Redesigning a nanobody against a Fur family transcriptional regulator

The target was a Fur family transcriptional regulator from Alicyclobacillus: MDELLQRLRSEGFRMTQERLALLQQFRDIGRIVTPAEMHQIAQERGVSVGLTTVYRLFEALTKVGATVPFLVDGTIYYTFCDADHHHHVICMRCHRLTEVRGCPTYDGLPANWEVQGHRVDWFGVCPECQTDMQQAH

The starting nanobody, numbered sequentially along its chain: EVQLVESGGGLVQAGGSLRLSCAASGSISSIIGMGWYRQAPGKQRVVVASITDDGDTLYSNSVKGRFTISRDNAKNTVYLQMNSLKPEDTAVYYCWLMDTRFRSYWGQGTQVTVSS

Predicted starting complex, target first:
């Protein structure tokens, strides 16, 4: 079983106390974030790191597959990607995400491909935001 | 499954001291860090102190010089020595642990109340 820390170290990433605190915030935030948003949230929660540190963490996590980019309305967002959770439902209004368990099956795949993985994310409007839209008037 | 058990919270007068401890048990893979977070009423949970597996530490500015985090690696236990306590230190204190697969575990929290 591959450890994510070992993979990060093989890419030259050293886990300092500041980077660990930032990773904890990112891991547990429960929504997609831009690097700037993650930086601001971390500062508000007592984690004093530079914006460059956030970019470096996201770059390292991307190299090892622990985060993926999401393009939402022309802006790139990120979330921590557990190795066992590649599927998400993302609210286009408030950006909260929910993990989706279970892999979908799709029988339209070309017969002669060796399939080595898949990623499925859904985008929509969460129930809370639907209620807010109905009551906006 | 990993369990975190906090102890050492309670009621104390301003200027007093408390020592929190948190033991990790269960199916523990290698740990990259442990720490303490706190949440005051009506506020969000914020970092107090953290410590890496090689002993590197981080403190929030509000507790520097007053609080000391330490770790017993053999027991998978983290401690928070809290000195010169102030009423603004009143909060629920949560133990936190991250393993080398970046899984995050939280304790149930322990109340610390500092009276003036």
């Amino acid at each position: 079983m591959d450890e994510l820390l070992q993979r990060l170290r093989s890419e030259g990433f050293r886990m300092t106390q500041e980077r660990l605190a930032l990773l904890q915030q990112f891991r547990d935030i429960g929504r997609i974030v831009t690097p700037a948003e993650m930086h601001q949230i971390a500062q508000e929660r007592g984690v004093s790191v530079g914006l460059t540190t956030v970019y470096r963490l996201f770059e390292a996590l991307t190299k090892v597959g622990a985060t993926v980019p999401f393009l939402v309305d022309g802006t790139i967002y990120y979330t921590f990607c557990d190795a066992d959770h590649h599927h998400h439902v993302i609210c286009m209004r408030c950006h909260r995400l929910t993990e989706v368990r279970g892999c979908p099956t799709y029988d339209g795949l070309p017969a002669n491909w060796e399939v080595q993985g898949h990623r499925v994310d859904w985008f929509g409007v969460c129930p809370e935001c639907q209620t807010d839209m109905q009551q906006a008037h | 499954e990993v369990q975190l058990v906090e102890s050492g919270g309670g009621l104390v007068q301003a200027g007093g001291s408390l020592r929190l401890s948190c033991a990790a048990s269960g199916s523990i893979s290698s740990i990259i860090g442990m720490g303490w977070y706190r949440q005051a009423p009506g506020k969000q949970r914020v970092v107090v102190a953290s410590i890496t597996d090689d002993g590197d530490t981080l403190y929030s500015n509000s507790v520097k010089g007053r609080f000391t985090i330490s770790r017993d690696n053999a027991k998978n236990t983290v401690y928070l020595q809290m000195n010169s306590l102030k009423p603004e230190d009143t909060a629920v204190y949560y133990c936190w642990l991250m393993d080398t697969r970046f899984r995050s575990y939280w304790g149930q929290g322990t109340q610390v109340t500092v009276s003036s």

Nothing was measured in a laboratory, so every structure and outcome here is a computer prediction.

The first candidate carried L58V, in the binder's CDR2, and computed binding fell sharply. L58 had rested against the target's Q17, whereas the valine version could not be placed reliably. Valine is shorter and branches nearer the backbone, so it may have lacked the reach.

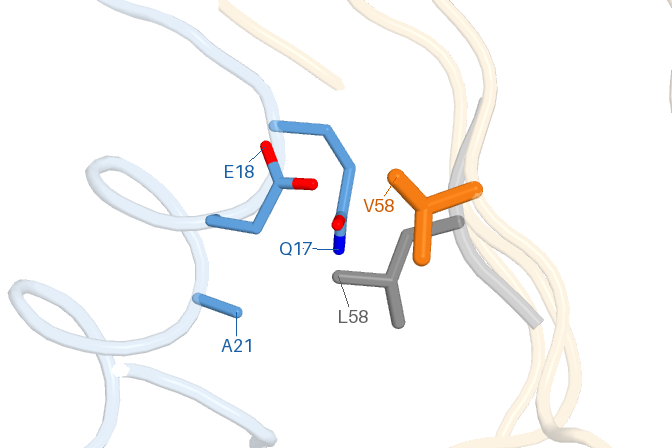
L58V beside target Q17, E18 and A21, with the old side chain gray, the new one orange and target residues blue. Dashes in these pictures mark polar contacts in a single prediction; some don't hold up in repeat predictions, and the text doesn't count them.

Also in CDR2, D56N was predicted to impair binding. The aspartate had lain against target Q17, but the asparagine only grazed Q17 and R14. In the framework, binder Q44 lost its hydrogen bond to target R45, and binder V47 lost touch with the target's own V47. The starting design remained the baseline.

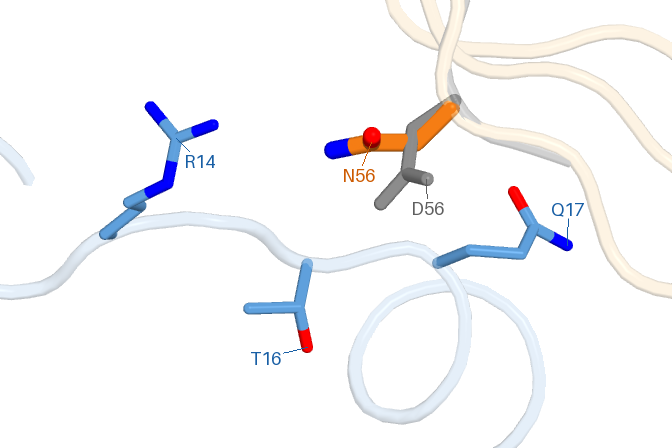
D56N with target R14, T16 and Q17.

With S30I, in CDR1, the modelled interaction got weaker. The serine had no lasting contact with the target, and the variant had no dependable binding position, so the contacts left this result unexplained.

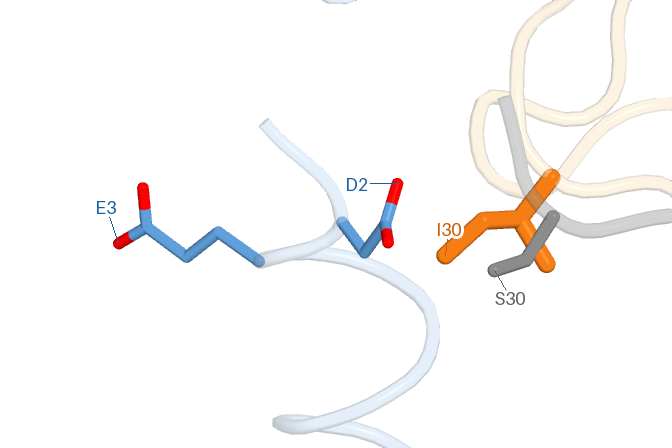
S30I with target D2 and E3.

Further along CDR1, G33V was predicted to diminish binding greatly. The glycine had just brushed target L20, and with valine no convincing complex formed. Glycine has no side chain, and perhaps there was no room for one.

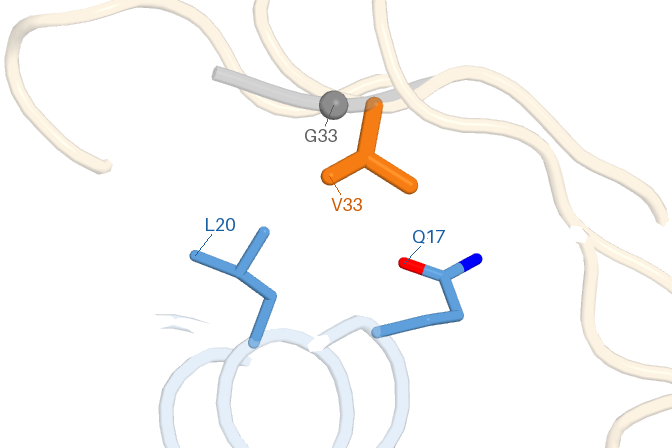
G33V with target Q17 and L20.

In CDR3, F102I left computed binding essentially unchanged. The phenylalanine had nestled among target L4, L5, L8, M15, L23, L61 and F80. Isoleucine kept L4, L23 and F80, along with the backbone hydrogen bond to target R27. This hydrophobic pocket apparently accepted a smaller nonpolar occupant, but with no gain, F102 stayed.

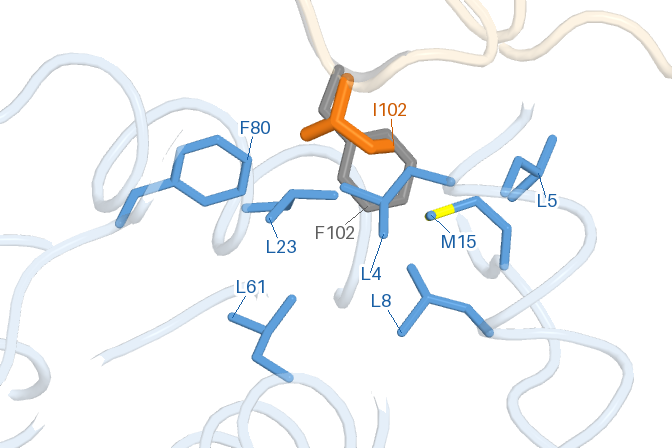
F102I among target L4, L5, L8, M15, L23, L61 and F80.

Two positions on, S104N was predicted to improve binding. Serine had hydrogen-bonded to target D28. Asparagine kept that bond, added one to the backbone of target Q24, and lay against both residues. Its longer amide, able to donate and accept hydrogen bonds, probably bridged the two better.

The surroundings shifted too. Binder Y37 gained a hydrogen bond to target Q25, binder Q44 switched from target R45 to the backbone of E44, and binder W106 lost its bond to D28. This candidate became the baseline.

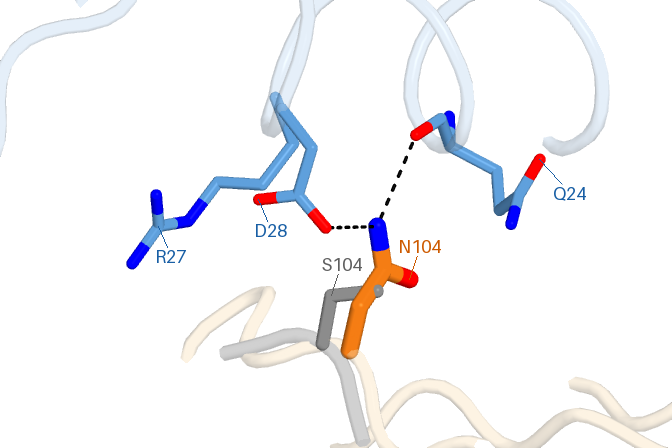
S104N with target Q24, R27 and D28.

On that background, G33D sent computed binding far down. The glycine's light touch on target L20 gave way to an unresolved complex. Neither a nonpolar nor a charged replacement had been tolerated, which suggested a need for glycine's small size or backbone freedom.

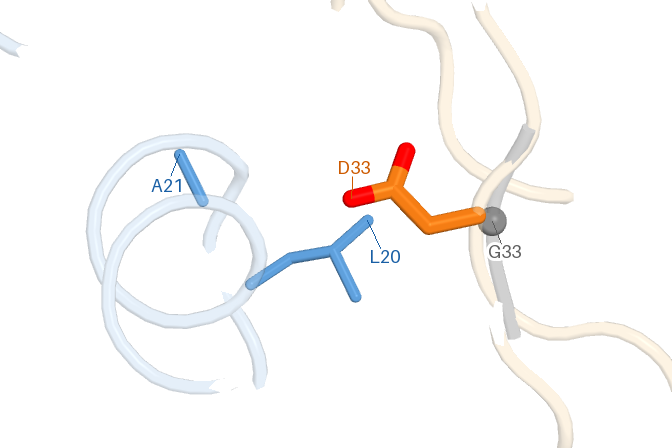
G33D laid onto the earlier design's pose, with target L20 and A21.

The replacement D56I was predicted to diminish binding. Isoleucine still leaned on target Q17, as aspartate had, but the framework lost its new hydrogen bonds to target Q25 and E44, and the two V47 residues parted. A branched, nonpolar side chain may have suited this polar neighbor poorly and shifted the binder.

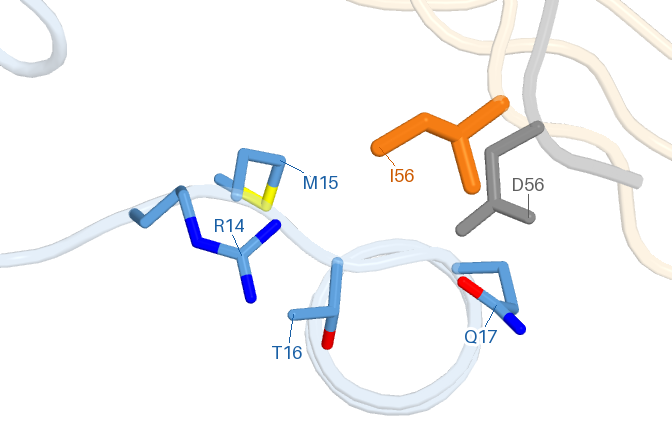
D56I with target R14, M15, T16 and Q17.

With F102W, the modelled interaction became much weaker. Phenylalanine had occupied the pocket around target L4, L23 and F80, while the tryptophan variant found no credible fit. Since isoleucine had been accepted, the likely problem was the bulk of the double ring.

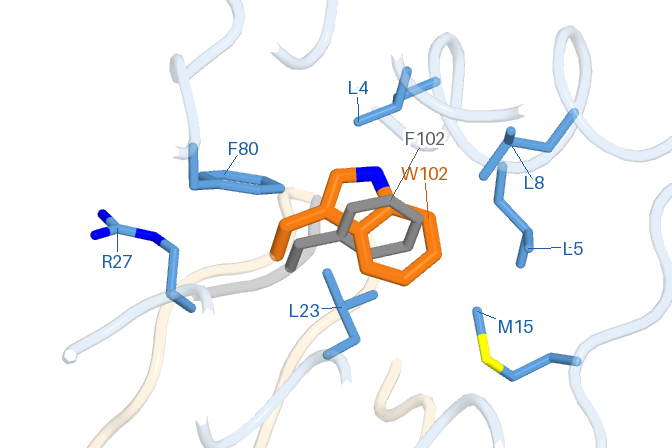
F102W with target L4, L5, L8, M15, L23, R27 and F80.

Next, D56N was tried on the baseline containing N104, and it was predicted to boost binding. This time the asparagine held the aspartate's contact with target Q17. Binder L58 also picked up target E18, though binder V47 lost target G46.

Removing a negative charge near the acidic E18 might have helped, but that alone could not explain why the same replacement had impaired predicted binding earlier. Its value evidently depended on the rest of the binder, perhaps through how N104 seated it. The baseline now carried S104N and D56N.

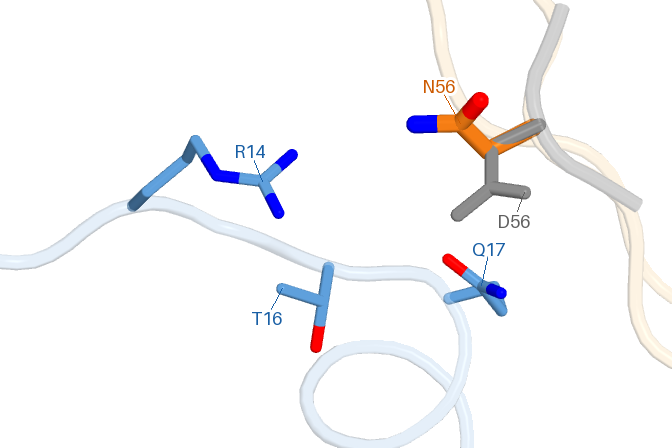
D56N with target R14, T16 and Q17.

Elsewhere in CDR2, I51D was predicted to impair binding severely. The isoleucine had only skimmed target L20, yet the variant had no trustworthy placement. This position usually faces a nanobody's core, so a buried charge may have disturbed the loop's support.

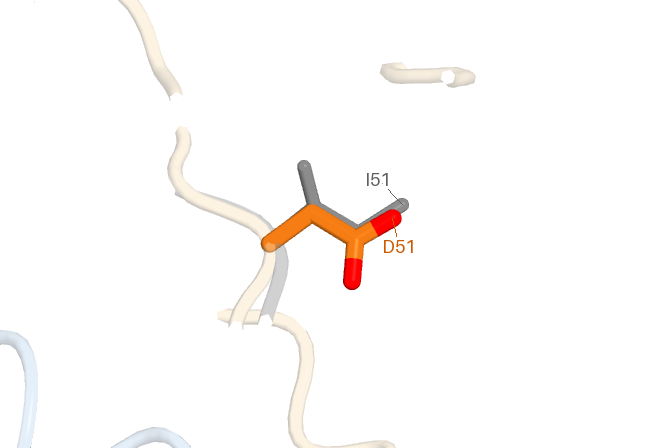
I51D laid onto the earlier design's pose, with no target residue close enough to be drawn.

Computed binding dropped steeply with L58P. Leucine had spanned target Q17 and E18, and with proline the docking became uncertain. Proline offers less reach and lacks a backbone hydrogen-bond donor, either of which could have mattered.

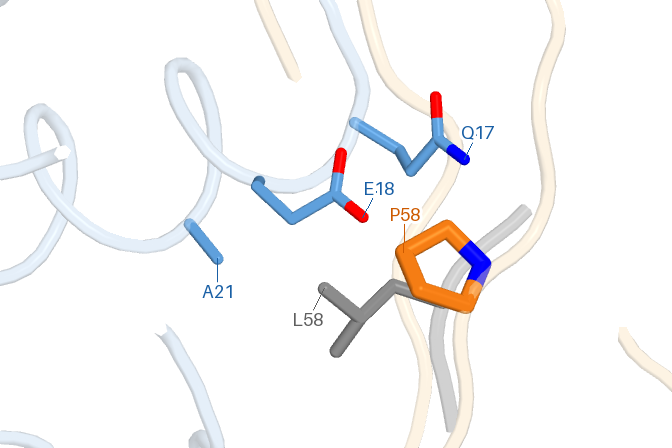
L58P laid onto the earlier design's pose, with target Q17, E18 and A21.

Back in CDR3, T100D made the modelled interaction stronger. Threonine had hydrogen-bonded to target E3, touched E3 and L5, and paired its backbone with those of L4 and L5. Aspartate kept only glancing contact with L4 and L5.

Meanwhile, binder Q44 regained its bond to target R45, binder V47 regained G46, and binder M98 settled against L20. Binder I32, M98 and N104 gave up close contact with target L5, R27 and D28, respectively. The local contacts did not explain the gain, though easing away from the target's acidic N-terminus may have let the binder sit better overall. T100D joined the baseline.

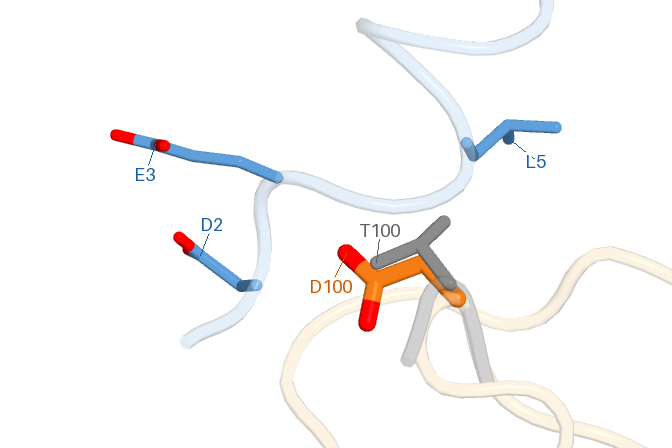
T100D with target D2, E3 and L5.

At the base of CDR3, W96D was predicted to diminish binding drastically. Tryptophan had covered target L20 and Q24, and without it no well-defined complex emerged. A short, charged side chain presumably could not replace that broad face against the helix.

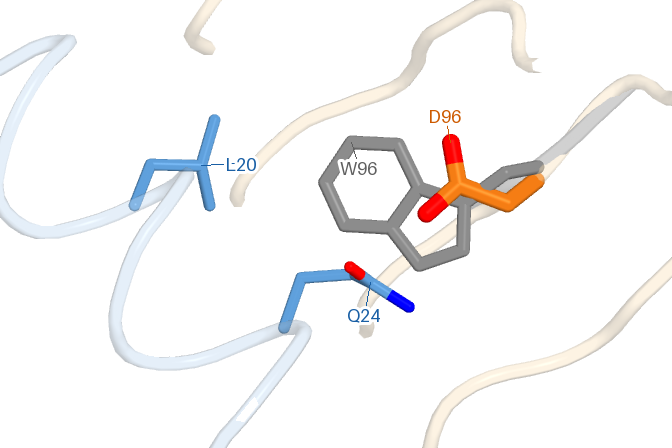
W96D laid onto the earlier design's pose, with target L20 and Q24.

With L58I, computed binding went down a long way. Leucine's contacts with target Q17 and E18 gave way to an unsettled pose. Isoleucine matches leucine in size and greasiness, so together with valine and proline it pointed to shape: all three crowd the backbone, while leucine branches further out.

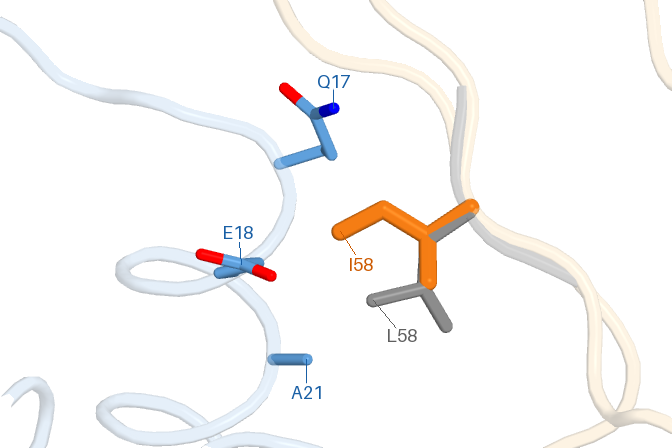
L58I laid onto the earlier design's pose, with target Q17, E18 and A21.

The replacement N104H was predicted to impair binding heavily. Asparagine had hydrogen-bonded to target D28 and the backbone of Q24, whereas the histidine variant could not be docked with confidence. The site had accommodated serine and favored asparagine, so a rigid ring was probably too large or badly angled.

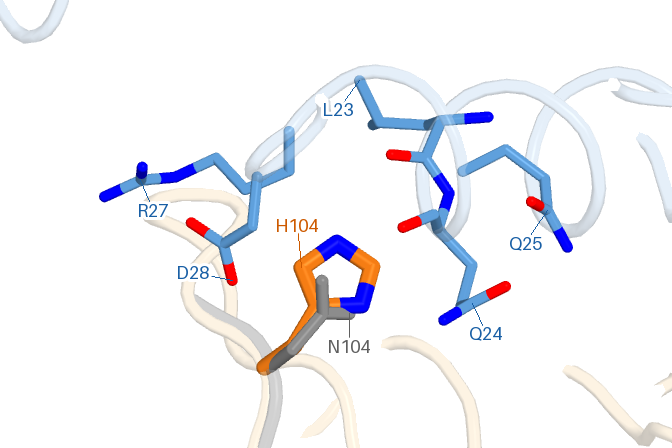
N104H laid onto the earlier design's pose, with target L23, Q24, Q25, R27 and D28.

The best design overall combined S104N, D56N and T100D. It was predicted to bind far better than the start, with moderate confidence in the modelled interface.

Its sequence was: EVQLVESGGGLVQAGGSLRLSCAASGSISSIIGMGWYRQAPGKQRVVVASITDDGNTLYSNSVKGRFTISRDNAKNTVYLQMNSLKPEDTAVYYCWLMDDRFRNYWGQGTQVTVSS

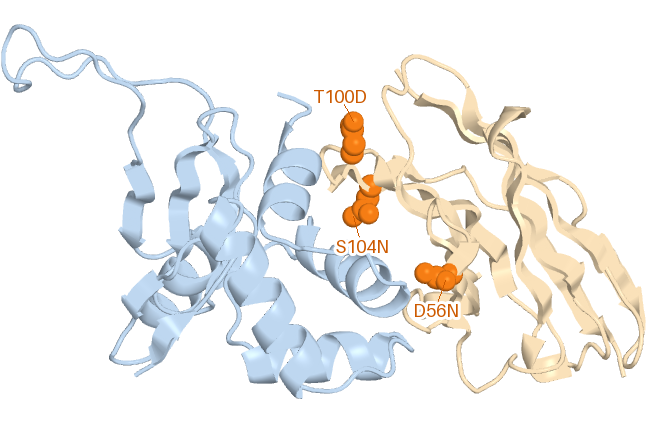
The whole final complex, with the target pale blue, the binder pale orange and side chains that differ from the start as orange spheres.

So what did this target want? The predictions favored nonpolar cover for the helix bearing target L20, L23 and Q24, supplied by binder W96 and M98, with I32 and Y37 alongside. They favored a hydrophobic side chain at binder 102, phenylalanine or isoleucine, for the pocket around target L4, L23 and F80. Against target Q17 and E18, they favored leucine specifically at binder 58.

Among the polar positions, the predictions preferred asparagine at binder 104, bridging target Q24 and D28. With that in place, they also preferred asparagine at 56 and then aspartate at 100. The final model included salt bridges from binder D53 to target R9 and from binder R101 to target D82 and D84, plus framework contacts from binder Q44, V46 and V47 around target R45, although no candidate tested those positions directly.

The predictions argued against tryptophan at binder 102, histidine at 104, aspartate at 51 or 96, isoleucine at 30 or 56, and valine, isoleucine or proline at 58. They also favored keeping G33 which, like I51, hardly met the target yet proved costly to replace.